Side-chain substitutions in a minibinder against a lipoyl-binding domain

The target is a lipoyl-binding domain-containing protein from Alphaproteobacteria.

Target sequence: MADVHVAEELWSTGMLPEGILERWFVADGARVRAGEAVAAVRIGEALHDIAAPTGGHLTVLAPVNELVDPGCIIAEVHA

Starting binder sequence: SFREYLRSLERSLRRALRARSEEEVREIFMEMLRESRRVLKSIKGSSRSARRLKEEVRREKRKTARKFRKIAERLRREAARRARQ

Co-folded model of the target and the binder:
Amino acid sequence: MADVHVAEELWSTGMLPEGILERWFVADGARVRAGEAVAAVRIGEALHDIAAPTGGHLTVLAPVNELVDPGCIIAEVHA
Amino acid sequence: SFREYLRSLERSLRRALRARSEEEVREIFMEMLRESRRVLKSIKGSSRSARRLKEEVRREKRKTARKFRKIAERLRREAARRARQ
């Protein structure tokens, strides 16, 4: 099992307090590959794709429109 | 606790006010965001009181972030002025 993190480095400019889960590209329970873009997070005006760290089945933890913080976990991937 | 969180925000702002560069302010800001995440994670449950507490934490975090941006802007303007002299 691996956690899907929203990297802290995405907040390195603008000093913005949080981001928003803009969209999921895959369904809850979907099979994903390592490196596959699974969600988009908006921080300020910038949209960032978040990639799966490993292959497996993805469980969504953060619904669309949920506030996201640096380093937070938005999904789990189970082999 | 919320009180401890507010004190941590105040400490972060005091450090930012003494910082000598925008980069230092940014580093302190990121530490503040990490602490805010820890506090939000520590608030368990979906009760009305838990939701309200999370909202208060996020509100204070946003207010603090605005203050950080003002400090960073001041330092940016000061650096630009020195570069022109």

All structures and effects on binding described here are computed predictions, not laboratory measurements.

Is the binder's Lys61Tyr variant worse at binding than the starting design? Yes, it is predicted to be worse. Lys61, in the binder's third helix, forms salt bridges with target Glu18 and Asp69, rests against target Pro17 and hydrogen-bonds to its backbone. The variant cannot be placed reliably on the target, plausibly because uncharged tyrosine cannot pair with those acids as lysine does. The starting design remains the current lead.

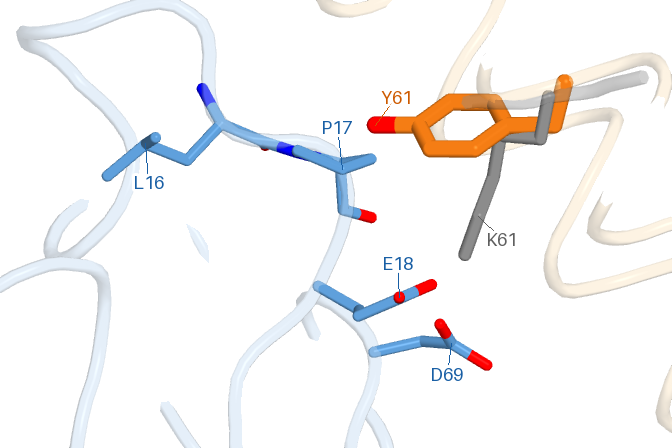
Lys61Tyr is shown with the old side chain in gray, the new one in orange, and target Leu16, Pro17, Glu18 and Asp69 in blue. These views use one predicted model apiece and draw its polar contacts as dashes; a bond that most other predictions lack is treated as absent in the text.

Does Val25Tyr+Met30Asp affect how the binder binds? It seems to: predicted binding weakens. In the binder's second helix, Val25 touches target Met15, while Met30 lies against target Glu8, Trp11 and Pro70. No dependable complex emerges after the change. Tyrosine may be too bulky, or aspartate may be unwelcome beside nonpolar rings and another acid, but this design cannot separate the two effects.

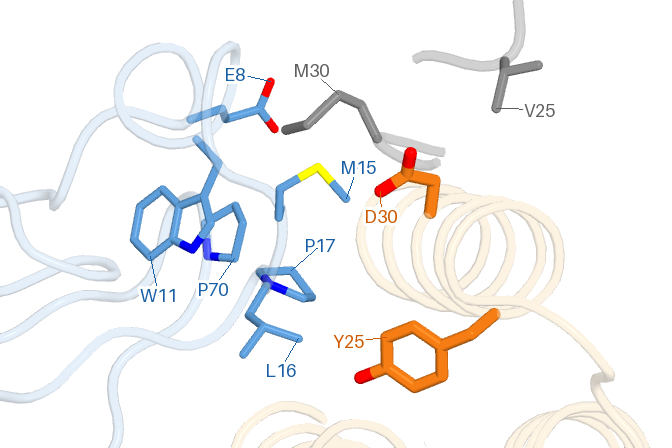
Val25Tyr+Met30Asp is shown with target Glu8, Trp11, Met15, Leu16, Pro17 and Pro70.

Does Arg37Asn+Ala65Ile weaken the interaction? Yes, the modelled interaction weakens. Binder Arg37, in the second helix, hydrogen-bonds to the backbone of target Gly71, and binder Ala65, in the third, sits against target Pro17. The new contacts are uncertain. Asparagine could be too short to reach, and branched isoleucine could crowd the proline.

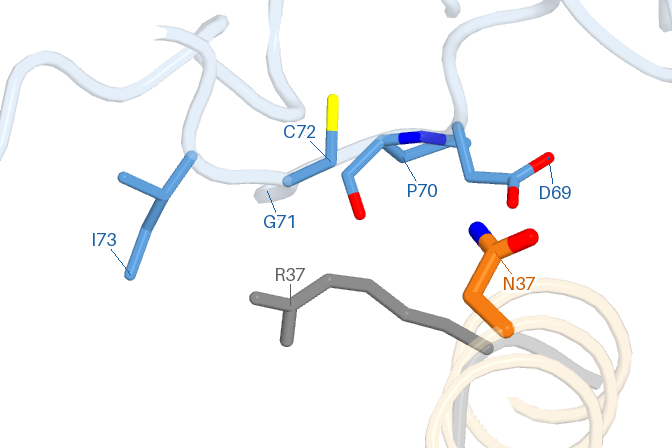
Arg37Asn is shown beside the target stretch from Asp69 to Ile73.

Is Met30Lys a gain or a loss for binding? A loss, according to the prediction. The binder's methionine covers target Trp11 and Pro70 and touches Glu8, whereas the lysine variant finds no convincing fit. Although lysine could in principle pair with that glutamate, the site seems to prefer a nonpolar side chain against the two rings.

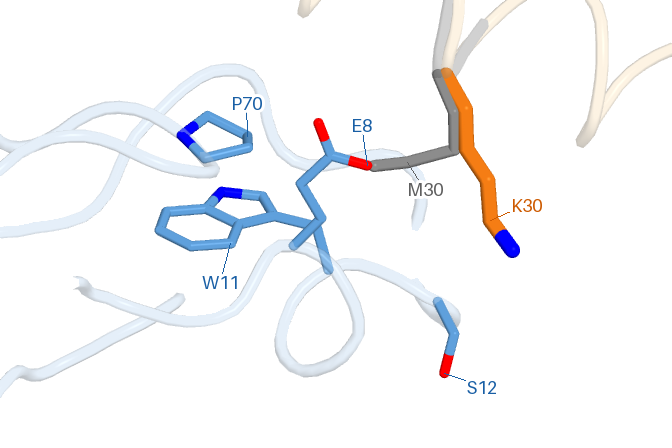
Met30Lys is shown with target Glu8, Trp11, Ser12 and Pro70.

Is Arg58Ser+Arg69Glu worse at binding than the current lead? No, it is predicted to be far better, and it becomes the current lead. Both positions are in the binder's third helix. Ser58 gives up arginine's salt bridges to target Glu18 and Asp69 and its contact with Leu67. Binder Glu69 keeps a hydrogen bond to the backbone of target Met15 and now also leans against that residue. Elsewhere, binder Arg26 gains contacts with target Thr13 and Met15 and a hydrogen bond to the Gly14 backbone. A closer fit along this loop may outweigh the lost bridges, though neither substitution is tested alone.

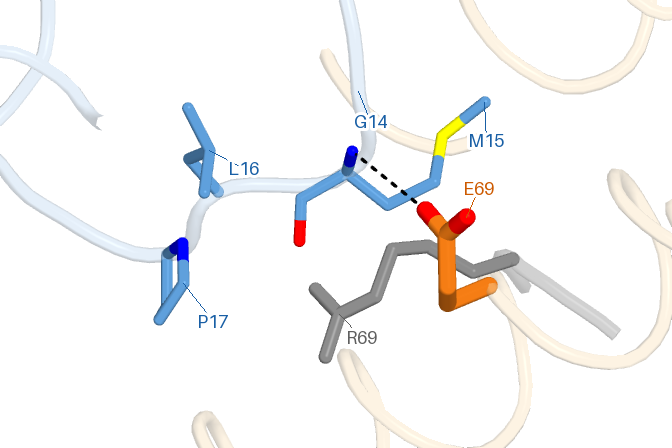
Arg69Glu is shown with target Gly14, Met15, Leu16 and Pro17.

Does Leu33Lys+Leu40Ala make a difference to binding? Apparently so: computed binding is far weaker. In the second helix, binder Leu33 nestles against target Pro17 and Pro70, while binder Leu40 has no lasting contact with the target. The variant's placement is unresolved. Burying a charge between prolines is probably costly, but the smaller residue at position 40 could also loosen the binder's own fold.

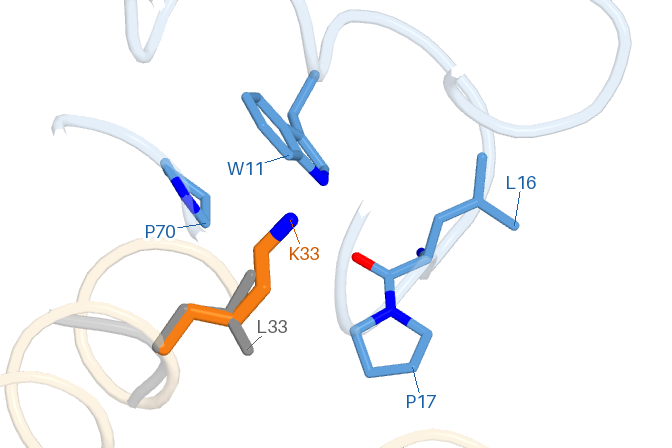
Leu33Lys is shown with target Trp11, Leu16, Pro17 and Pro70.

Does Lys61Met+Phe68Ile loosen the binder's hold? Yes, the predicted interaction weakens greatly, and no trustworthy complex results. Methionine keeps roughly the shape of binder Lys61 but lacks the charge that pairs with target Glu18 and Asp69. Further along the third helix, isoleucine replaces the ring that touches target Met15. Either loss could be responsible.

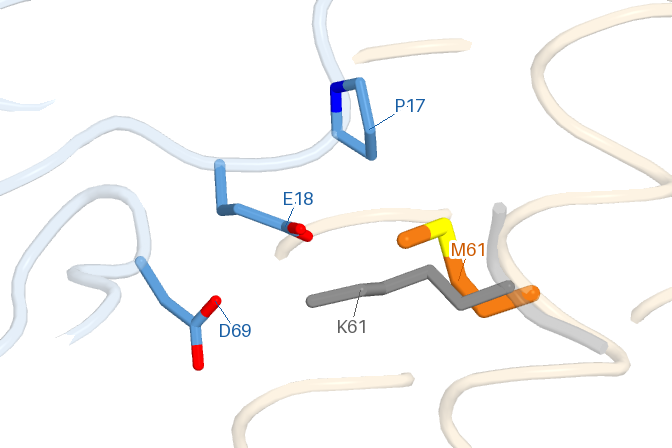
Lys61Met is shown with target Pro17, Glu18 and Asp69.

Would Met30Gly+Arg37Met count as a gain or a loss? A large loss is predicted. Glycine removes the binder side chain that meets target Glu8, Trp11 and Pro70, and it tends to destabilize helices. Methionine removes the charge of binder Arg37, which touches target Cys72 in the current lead. The bound arrangement is uncertain, and the blame cannot be divided.

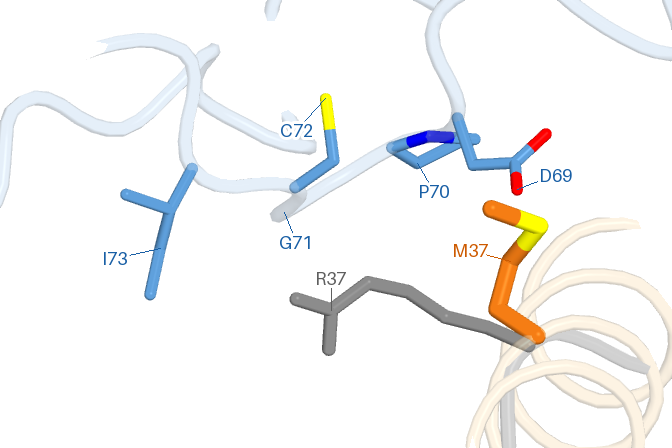
Arg37Met is shown with target Asp69, Pro70, Gly71, Cys72 and Ile73.

Is the Arg62Leu variant worse at binding than the current lead? Yes, far worse in the prediction. Binder Arg62, in the third helix, lies along target Pro17 and forms a salt bridge with Glu18. With leucine, the binder has no well-defined position on the target, which suggests that a nonpolar surface cannot replace arginine's charge and reach.

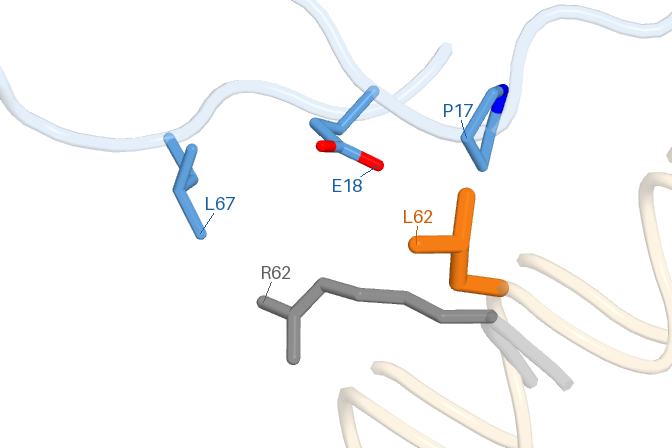
Arg62Leu is shown with target Pro17, Glu18 and Leu67.

Does Val25Ala affect binding? It seems to: predicted binding improves, and this design becomes the current lead. Binder Val25 rests against target Met15, whereas alanine only grazes it, and binder Glu69 stops leaning on that methionine too. These reduced contacts do not explain the gain. Alanine's greater preference for helices is one possible reason.

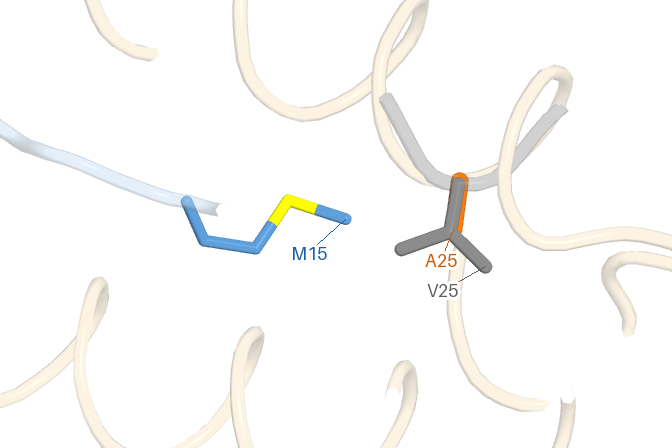
Val25Ala is shown beside target Met15.

Does Ser49Glu weaken the interaction? No, the modelled interaction is essentially unaffected. Neither serine nor glutamate at this position in the binder's third helix makes a persistent contact with the target, which fits the lack of effect. The current lead is kept.

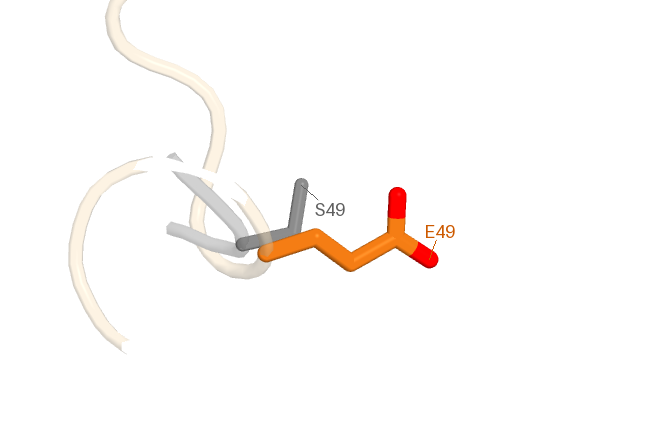
Ser49Glu is shown with no target residue near enough to be drawn.

Is Ser49Glu+Ser58Arg a gain or a loss for binding? It is a predicted gain, and both substitutions pass into the current lead. Binder Glu49 still makes no lasting target contact. Unlike serine, the restored Arg58 bridges to target Glu18 and Asp69 and lies against Leu67. Binder Lys61 also gains contact with target Pro17 and a hydrogen bond to its backbone. Since Ser49Glu alone changes little, arginine is the likely cause. This also suggests that Arg58Ser+Arg69Glu improved despite losing Arg58.

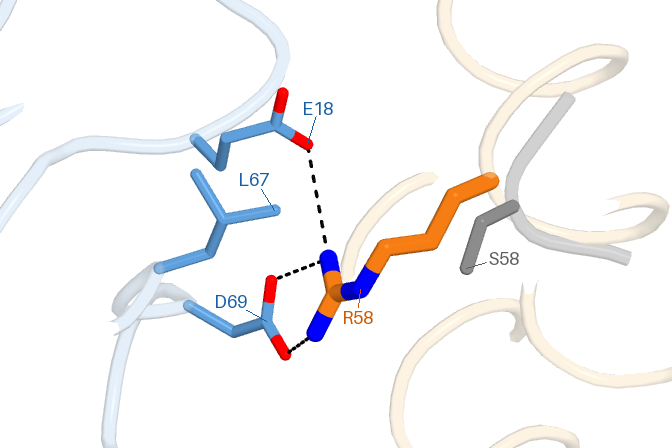
Ser58Arg is shown with target Glu18, Leu67 and Asp69.

Is Arg58Tyr worse at binding than the current lead? Yes, it is expected to be much worse. The binder's tyrosine keeps arginine's contact with target Leu67 but loses the salt bridges to Glu18 and Asp69. Lost charge may be only part of the reason, since a design with Ser58 fares well. A bulky ring beside those acids may carry a cost of its own.

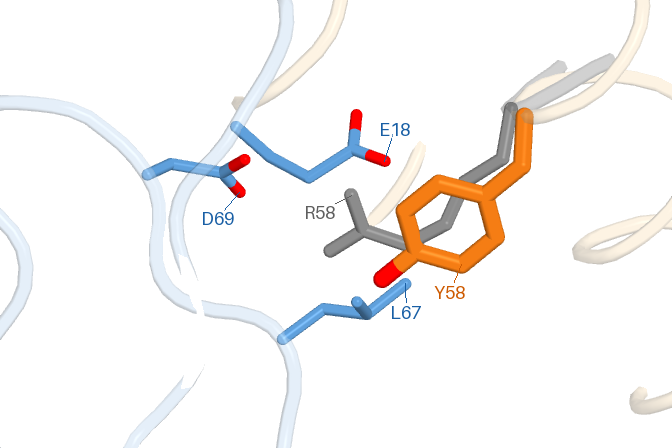
Arg58Tyr is shown with target Glu18, Leu67 and Asp69.

Does Phe29Arg+Ala65Met alter binding? It appears to: computed binding drops sharply. Binder Phe29, in the second helix, presses against target Met15 and Leu16, and binder Ala65 fits against Pro17. The variant yields no credible placement. A charge on that nonpolar patch, a long side chain in a small space, or both could account for this.

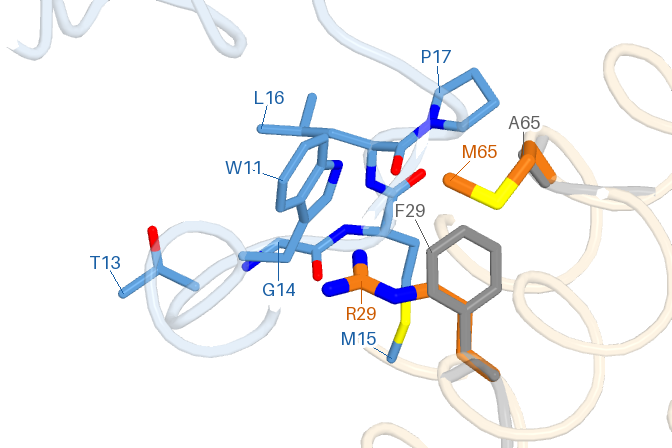
Phe29Arg+Ala65Met is shown with target Trp11 and the stretch from Thr13 to Pro17.

Does Arg34His weaken the interaction? Yes, it is predicted to. Binder Arg34, in the second helix, runs alongside target Glu8 and forms a salt bridge with it. Histidine, shorter and mostly uncharged, makes only a hydrogen bond to that acid, which is probably a poorer substitute.

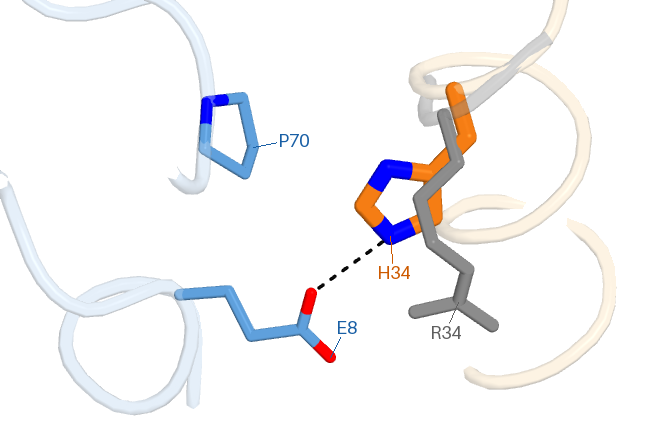
Arg34His is shown with target Glu8 and Pro70.

Does Arg62Tyr+Phe68Tyr come out as a gain or a loss? It comes out as a large predicted loss. Binder Tyr68 touches target Met15 as phenylalanine does. Binder Tyr62 contacts target Pro17 and Glu18 but trades arginine's salt bridge for a hydrogen bond. Nearby, binder Arg58 loses its bridges to target Glu18 and Asp69 and its contact with Leu67. Disruption of this charged cluster is a plausible cause, though neither substitution is isolated.

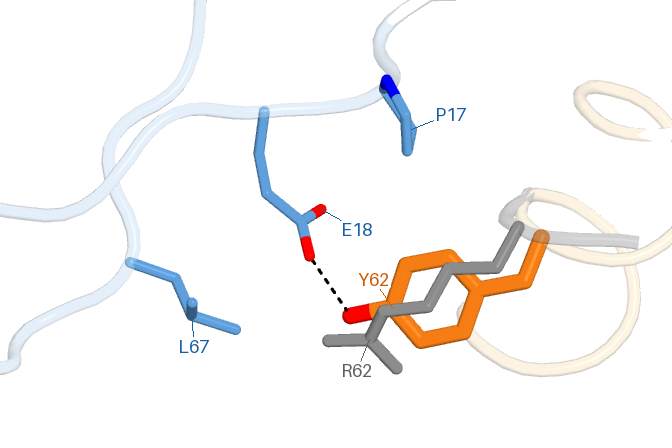
Arg62Tyr is shown with target Pro17, Glu18 and Leu67.

Which design ranks highest overall? It is the one carrying Val25Ala+Ser49Glu+Arg69Glu, with Arg58 as in the starting sequence. It is predicted to bind far better than the starting design, and its interface is modelled with confidence.

Final binder sequence: SFREYLRSLERSLRRALRARSEEEAREIFMEMLRESRRVLKSIKGSSREARRLKEEVRREKRKTARKFEKIAERLRREAARRARQ

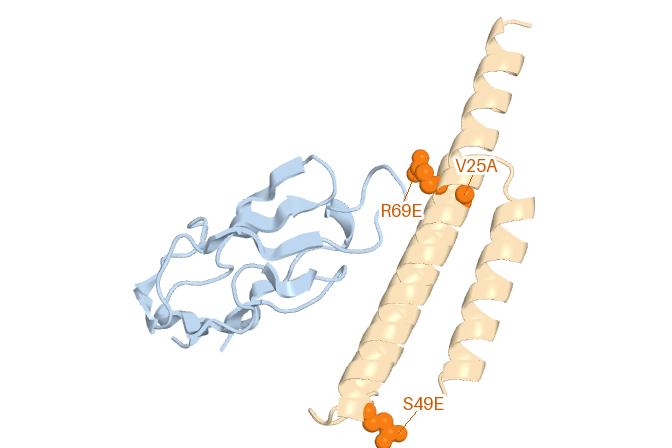
The whole final complex is shown with the target in pale blue, the binder in pale orange, and the side chains of Val25Ala+Ser49Glu+Arg69Glu as orange spheres.

What does this target want from a binder? The predictions favor long, positively charged side chains facing its acids: binder Arg58 and Lys61 at target Glu18 and Asp69, binder Arg62 at target Glu18, and binder Arg34 at target Glu8. They also favor a nonpolar center, with binder Phe29, Met30 and Leu33 covering target Trp11, Met15, Leu16, Pro17 and Pro70, although of these three only Met30 is changed alone. Binder Arg26 and Arg37 add hydrogen bonds to the backbone of the target's loops.

Around target Met15, the favored binder has small Ala25 and Ala72, aromatic Phe68, and Glu69 in place of arginine, while its small Ala65 sits against target Pro17. The predictions argue against putting charge in the nonpolar center, against exchanging the salt-bridging residues for aromatic or nonpolar ones and, more tentatively, against adding bulk at binder positions 25 and 65.